# A nanobody against an Actinomycetes alpha/beta hydrolase

This site posed two chemical problems: covering hydrophobic side chains on the target's helices, and satisfying the backbone hydrogen-bonding groups of a strand beside them. The target was an alpha/beta hydrolase from Actinomycetes, possibly a single domain of it, and the binder was a 124-residue nanobody. All structures and binding outcomes here were computed, and none has experimental backing.

Target sequence: MIQRKDVQFRADGAVQLRGWLFLPDGPGPHPAITMAHGYAAAKEHGLEPFARAFAESGFVVLVHDHRGFGASDGRPRQDVDPWRQIADWRRATSFLESLPEV

Starting nanobody: QVQLVESGGSLVQPGGSLRLSCAASGRISNIYYMGWFRQAPGKEREFVAAISWKSGSPNYADSAKGRFTLSRDNTKNTVYLQMNSLKPDDTAVYYCAALELGPGGVVYIAEVYWGQGTQVTVSS

In silico complex, binder last:
Amino acid sequence: MIQRKDVQFRADGAVQLRGWLFLPDGPGPHPAITMAHGYAAAKEHGLEPFARAFAESGFVVLVHDHRGFGASDGRPRQDVDPWRQIADWRRATSFLESLPEV
Amino acid sequence: QVQLVESGGSLVQPGGSLRLSCAASGRISNIYYMGWFRQAPGKEREFVAAISWKSGSPNYADSAKGRFTLSRDNTKNTVYLQMNSLKPDDTAVYYCAALELGPGGVVYIAEVYWGQGTQVTVSS
């Protein structure tokens, strides 16, 4: 069974984003997916089944909470900032690219 | 952005059947999975069923296997959840979900969108 690992990575403004990492079985390198909810109101961790399905298909999967939501840092809480979220997606992508499994 | 509209939720007797539908609109070209989750009062949202847009293969939670059938109508960008042999434990708000997968090379970006939910109540 693929293990869910707690991870975090640094984003702009000294904010830490937090999430889960799923590593597929087998030797790398693997393609990767970074995933989060598409809306601020959808803050539940209902993403795990999707993440596991991709990991079982050979992807390294990162699921993170957007800044201001869930376990991630950020103020004000529950505030959607599209420019910062674009930068956060770039940081999530960079985090995955830095992993030896990718 | 993807918009999802659920319909079909109702009050039914135990042992009854119900069909939910979810229509997707907007930016739908990158949908990779579409399916259903549910949330009973005081419980976490749980997976029910999803269908891959690429392969057409459905996947079911253990609680749904044998009783629920997920299907899609590609011409209407709609998924259907046929729920049979309903039990009081199936009482929940049922949410449609769509996973959008953007274009990528080594790293792909996925976003999950939710509908507003439709109430299913199974009461003796």

Numbering runs sequentially along each chain, without an antibody scheme. Substitutions always refer to the binder. Each mutant was built on, and compared with, the best design so far, called the reference.

## CDR3, the target's strand and the H37–G38 loop

The first mutant was L99I+Y108F+A110F+Y113R. Binder L99 had packed against target F50 and F54, while Y113 had no steady partner. Binder Y108 and A110 had paired backbones with the target's A32–T34 strand and touched its F59 and M35, respectively. By the model's reckoning, the mutant was a weaker binder than the reference. It had no reliable pose, though crowding of the strand by phenylalanine at 110 was a plausible cause.

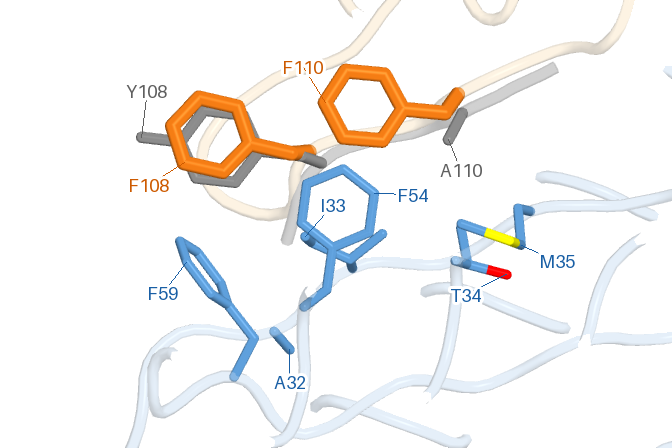
A110F and Y108F near target A32–M35, F54 and F59, with old side chains gray, new ones orange and target residues blue. Each close-up shows one of several predicted models, with close polar atoms joined by dashes; the discussion ignores those that don't recur across predictions.

L99I+G104L+V106R+V112E changed L99 again, along with the unengaged G104. Binder V106 had hydrogen-bonded to the backbone of target A32, and V112 to that of G38 while packing on target L47 and F50. Under these substitutions, predicted affinity went up, and the mutant became the reference. I99 kept both phenylalanines, L104 reached target W89, and R106 formed a salt bridge with target E97. E112 lay against target H37 and G38, hydrogen-bonding to the G38 backbone, and Y108 gained target I33. Better polar pairing and added packing may both have helped.

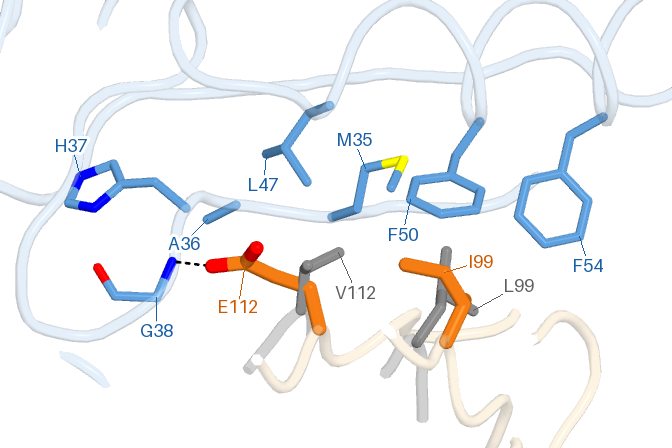
V112E and L99I near target M35–G38, L47, F50 and F54.

In I28T+Y32A+L104D+E112L, binder I28 had been out of contact, Y32 had rested on target F54, L104 on W89, and E112 on H37 and G38. The prediction was that it bound worse. T28 and D104 found no partner, binder A32 only grazed F54, and L112 packed on target L47 and F50. Lost packing at 104 or the missing glutamate could have been responsible.

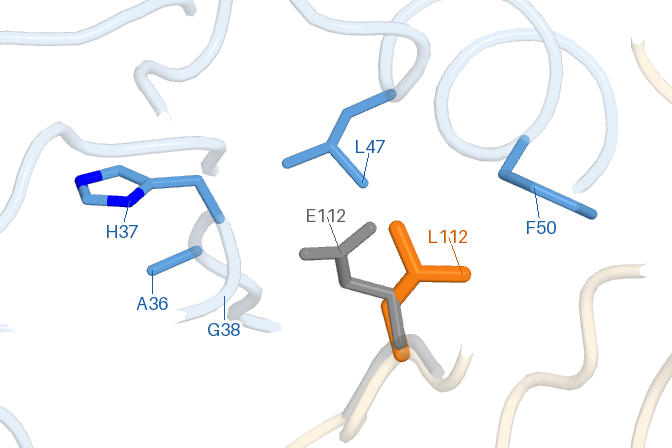
E112L near target A36–G38, L47 and F50.

Y32V+S55T+I99L+E112A replaced binder Y32 and I99, both on the target's phenylalanines, E112 at its loop, and the free S55. The binding outlook was likely negative. V32 and T55 made no steady contact, L99 packed as before, and A112 paired with the backbone of target A36 and G38. Binder L104, A110 and E111 gained contacts, but Y33 lost target A53 and L101 lost F54, suggesting a looser hold on that helix.

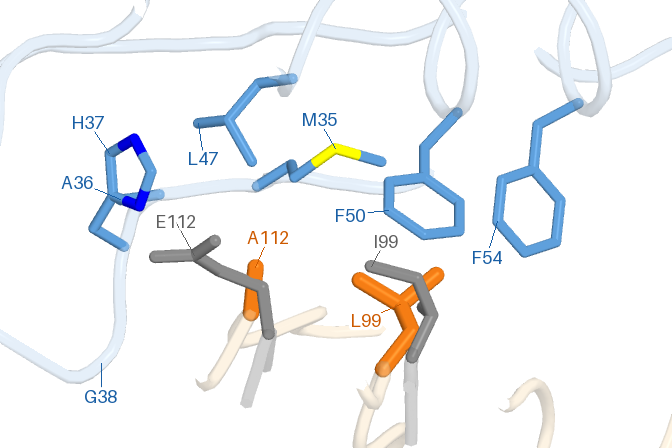
E112A and I99L near target M35–G38, L47, F50 and F54.

## The F50–F54 helix and the neighbouring strand

Y33M changed a CDR1 tyrosine that had covered target F50, A53 and F54. The substitution enhanced predicted affinity and was carried forward. Methionine touched the same three residues, so the contacts alone did not explain the gain. Its flexible, unbranched side chain may have fitted between the rings more easily.

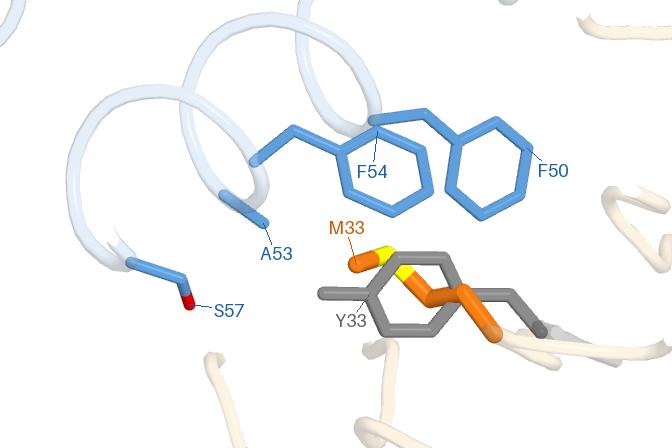
Y33M near target F50, A53, F54 and S57.

G35A+R106T+Y108L+A110K altered binder G35, which had brushed target F50, and R106, then hydrogen-bonded to the backbone of target E97, plus strand-pairing Y108 and A110. The model rated it a far weaker binder than the reference. No dependable pose emerged. A long, charged lysine beside target M35 was one possible cause.

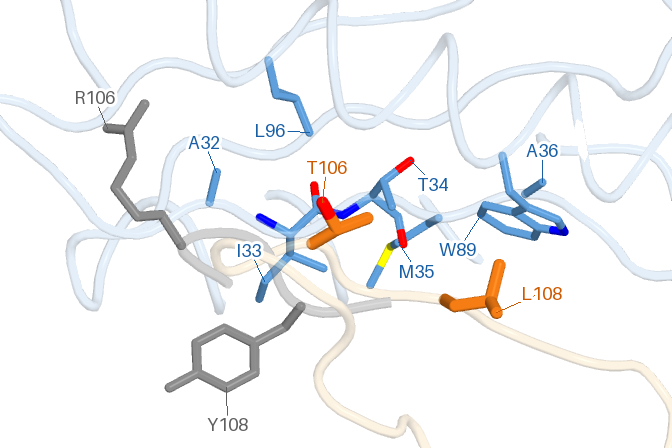
Y108L and R106T, laid onto the earlier design's pose, near target A32–A36, W89 and L96.

S57K replaced a binder CDR2 serine with no steady target contact. Under S57K, computed affinity held about steady, and the reference stayed. The lysine found no lasting partner either, presumably remaining in solvent.

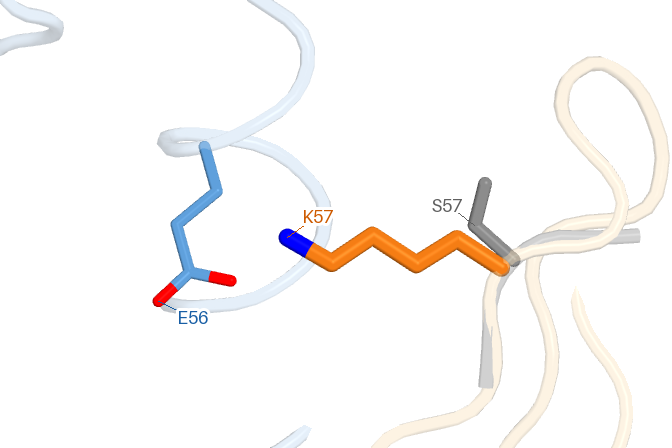
Binder S57K near target E56.

In N59Q+L101F+R106K+Y108F, binder N59 had skimmed target A53 and E56, and L101 had packed on target I33 and F54. R106 had bonded to target E97, and Y108 had lain along the strand, touching target I33 and F59. This mutant was predicted to bind much worse. It could not be placed with confidence. Although the changes looked conservative, a ring at 101 might have crowded the space between strand and helix.

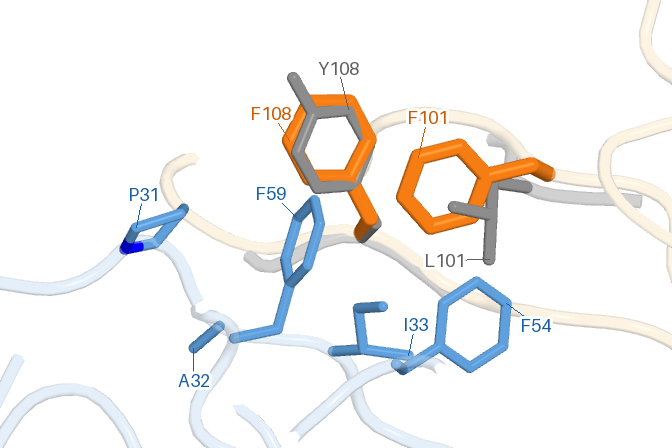
Y108F and L101F near target P31–I33, F54 and F59.

N59A+R106P+Y108L+I109L revisited three of those positions and added binder I109, which had packed on target T34 and W89. The predicted outlook was strongly negative. The pose shifted, A59 lost contact, and P106 packed on target T93 and E97 without a hydrogen bond. L109 kept its partners, while L108 kept the backbone pairing and I33 but lost target F59. Proline's constrained backbone or the missing aromatic ring may have unsettled the loop.

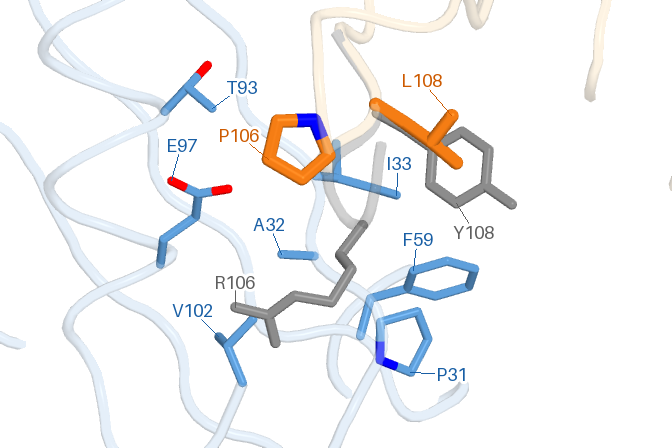
Y108L and R106P near target P31–I33, F59, T93, E97 and V102.

A97F+I99W+Y108M+A110Y changed binder A97, against target F50, and I99, against F50 and F54, together with Y108 and A110 on the strand. The substitutions sharply reduced predicted affinity. No credible pose remained, probably because three new aromatic rings overfilled spaces already occupied.

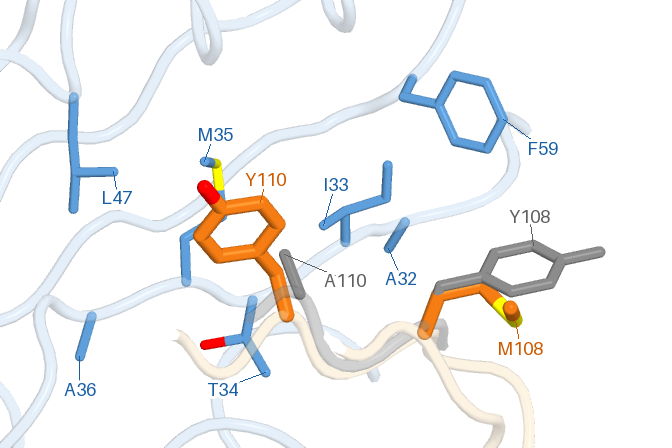
Y108M and A110Y near target A32–A36, L47 and F59.

M33L+L101M+V107N+Y108F replaced M33 on the helix, L101 between helix and strand, Y108 on the strand, and V107, which had nestled against target A32, T93 and L96. By the model's reckoning, it was a far weaker binder, with no trustworthy pose. Burying a polar asparagine at 107 may have been costly. Every mutant lacking Y108 had fared poorly, though none changed it alone.

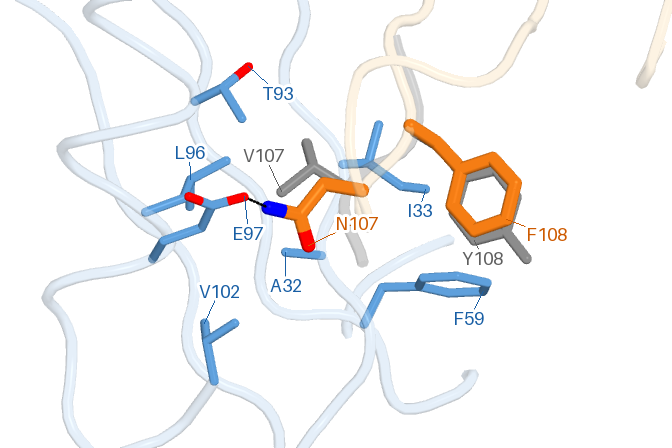
Y108F and V107N near target A32, I33, F59, T93, L96, E97 and V102.

## The turn and base of CDR3

P103L replaced a binder proline that had no steady target contact. Under P103L, predicted affinity went down. Leucine made no contact either, and binder V107 even gained target I33. The contacts gave no explanation, but proline may have helped hold the loop's shape.

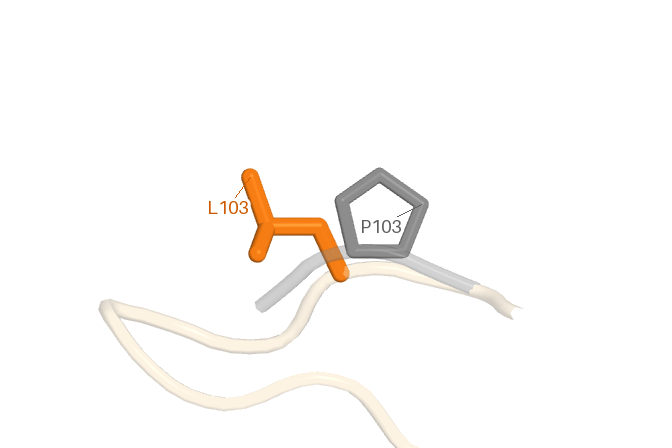
P103L, with no target residue close enough to draw.

E112L was then tried alone, at a point when the glutamate only lightly touched target H37, G38 and L47. The mutant was expected to bind worse. Yet leucine packed on target L47 and F50 and paired with the backbone of A36 and G38. More contact did not mean a better prediction. A polar side chain may simply have suited the loop's backbone groups better.

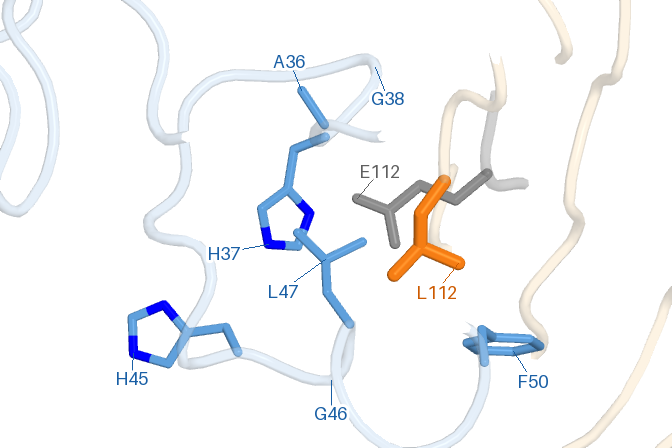
E112L near target A36–G38, H45–L47 and F50.

## CDR1, CDR2 and CDR3 across the helices

Y32A+S52N+S57K+P58T combined binder Y32, which had packed on target F54, with three CDR2 positions lacking steady contacts. The binding outlook was likely positive, and this mutant became the reference. Binder A32 still reached F54, N52 hydrogen-bonded to target S57, K57 grazed target E56, and T58 stayed free. The new hydrogen bond was a plausible contributor, especially as S57K alone had been neutral, but it was not isolated.

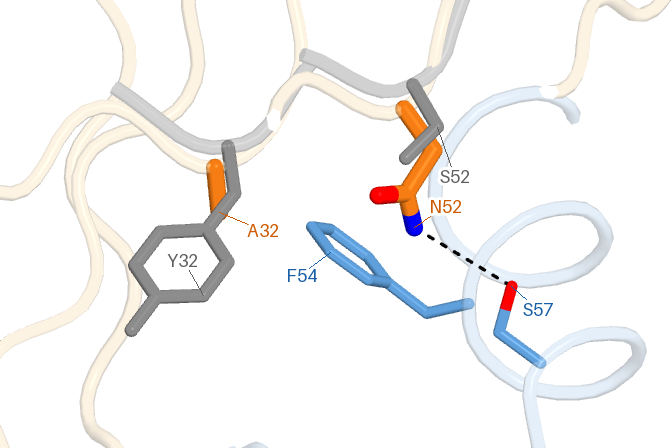
Y32A and S52N near target F54 and S57.

In M33R+L104F+R106M+V107A, M33 had covered target F50, A53 and F54, and V107 had packed on target A32, T93, L96 and E97. Binder L104 and R106 had by then only glancing contacts, with target T93 and E97 and with V102, respectively. Predicted affinity fell steeply. R33 lost A53 and bonded to target S57, which N52 released, and binder A50 left target F50. A107 kept only target A32. F104 reached target W89 and R90, and M106 reached E97, but these and other gains apparently could not offset an underfilled pocket and a charge beside the phenylalanines.

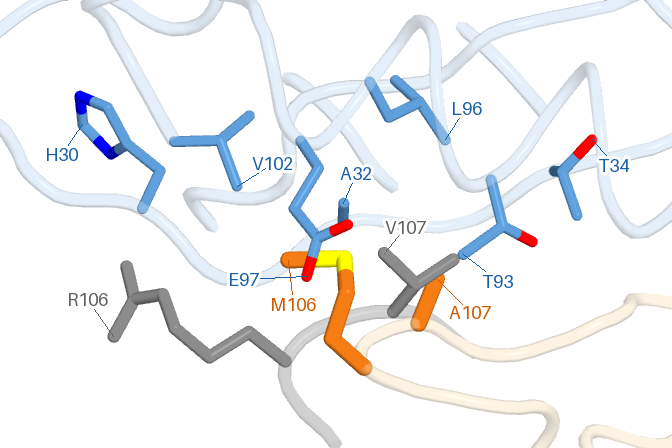
V107A and R106M near target H30, A32, T34, T93, L96, E97 and V102.

A97I+L101Y+L104M+E112L changed binder A97 on target F50, L101 on target I33 and F54, the lightly engaged L104, and E112, hydrogen-bonded to the target's G38 backbone. The model made it a far weaker binder than the reference. I97 stayed on F50, M104 packed on target W89, R90 and T93, and A110 gained I33. However, Y101 lost F54 and scarcely met I33, L112 traded the hydrogen bond for target L47, and the N52 bond disappeared. A poor fit at 101 and the lost polar contacts probably outweighed the gains.

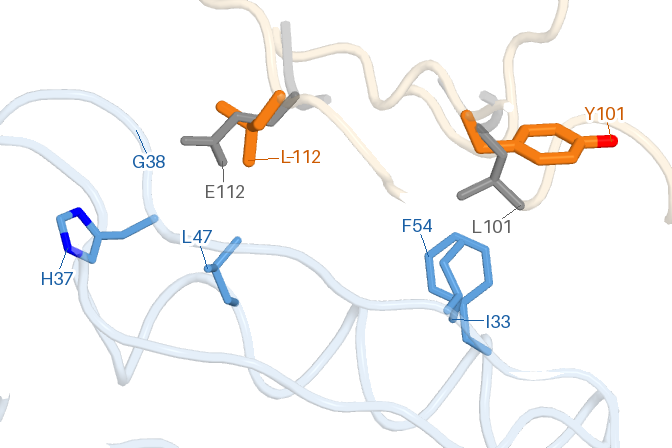
E112L and L101Y near target I33, H37, G38, L47 and F54.

## The interface as a whole

The best design was the Y32A+S52N+S57K+P58T mutant, which also carried Y33M and L99I+G104L+V106R+V112E. It was predicted to bind far better than the start, with moderate confidence in its interface.

Final nanobody: QVQLVESGGSLVQPGGSLRLSCAASGRISNIAMMGWFRQAPGKEREFVAAINWKSGKTNYADSAKGRFTLSRDNTKNTVYLQMNSLKPDDTAVYYCAAIELGPLGRVYIAEEYWGQGTQVTVSS

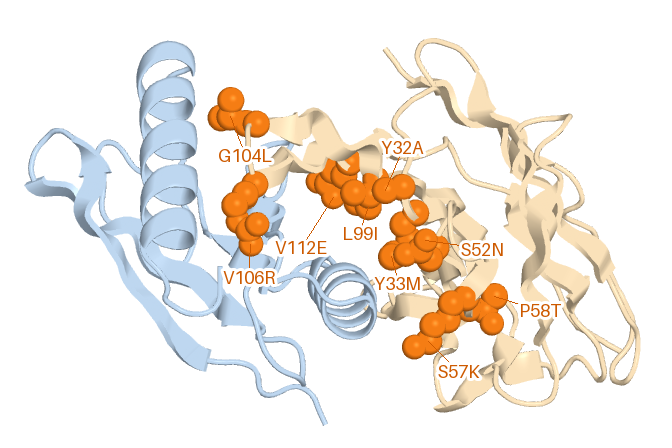
The final complex, with the target pale blue, the binder pale orange and side chains differing from the start as orange spheres.

The predictions favored a CDR3 that paired backbones with the target's A32–T34 strand. That segment had hydrophobic V107 and I109 facing the W89–E97 helix, aromatic Y108 on target I33 and F59, and small A110 against M35. Over target F50 and F54 they favored compact or flexible nonpolar side chains: binder M33, A97, I99 and L101, flanked by framework F37 and F47. At the margins they favored polar partners, with E112 at the target's G38 backbone and, less certainly, N52 at target S57.

They disfavored leucine in place of P103 or E112, both tested singly. Combined mutants also argued, less directly, against bulk at binder 97, 99, 101 or 110, charge at 33, a small or polar residue at 107, and replacing Y108.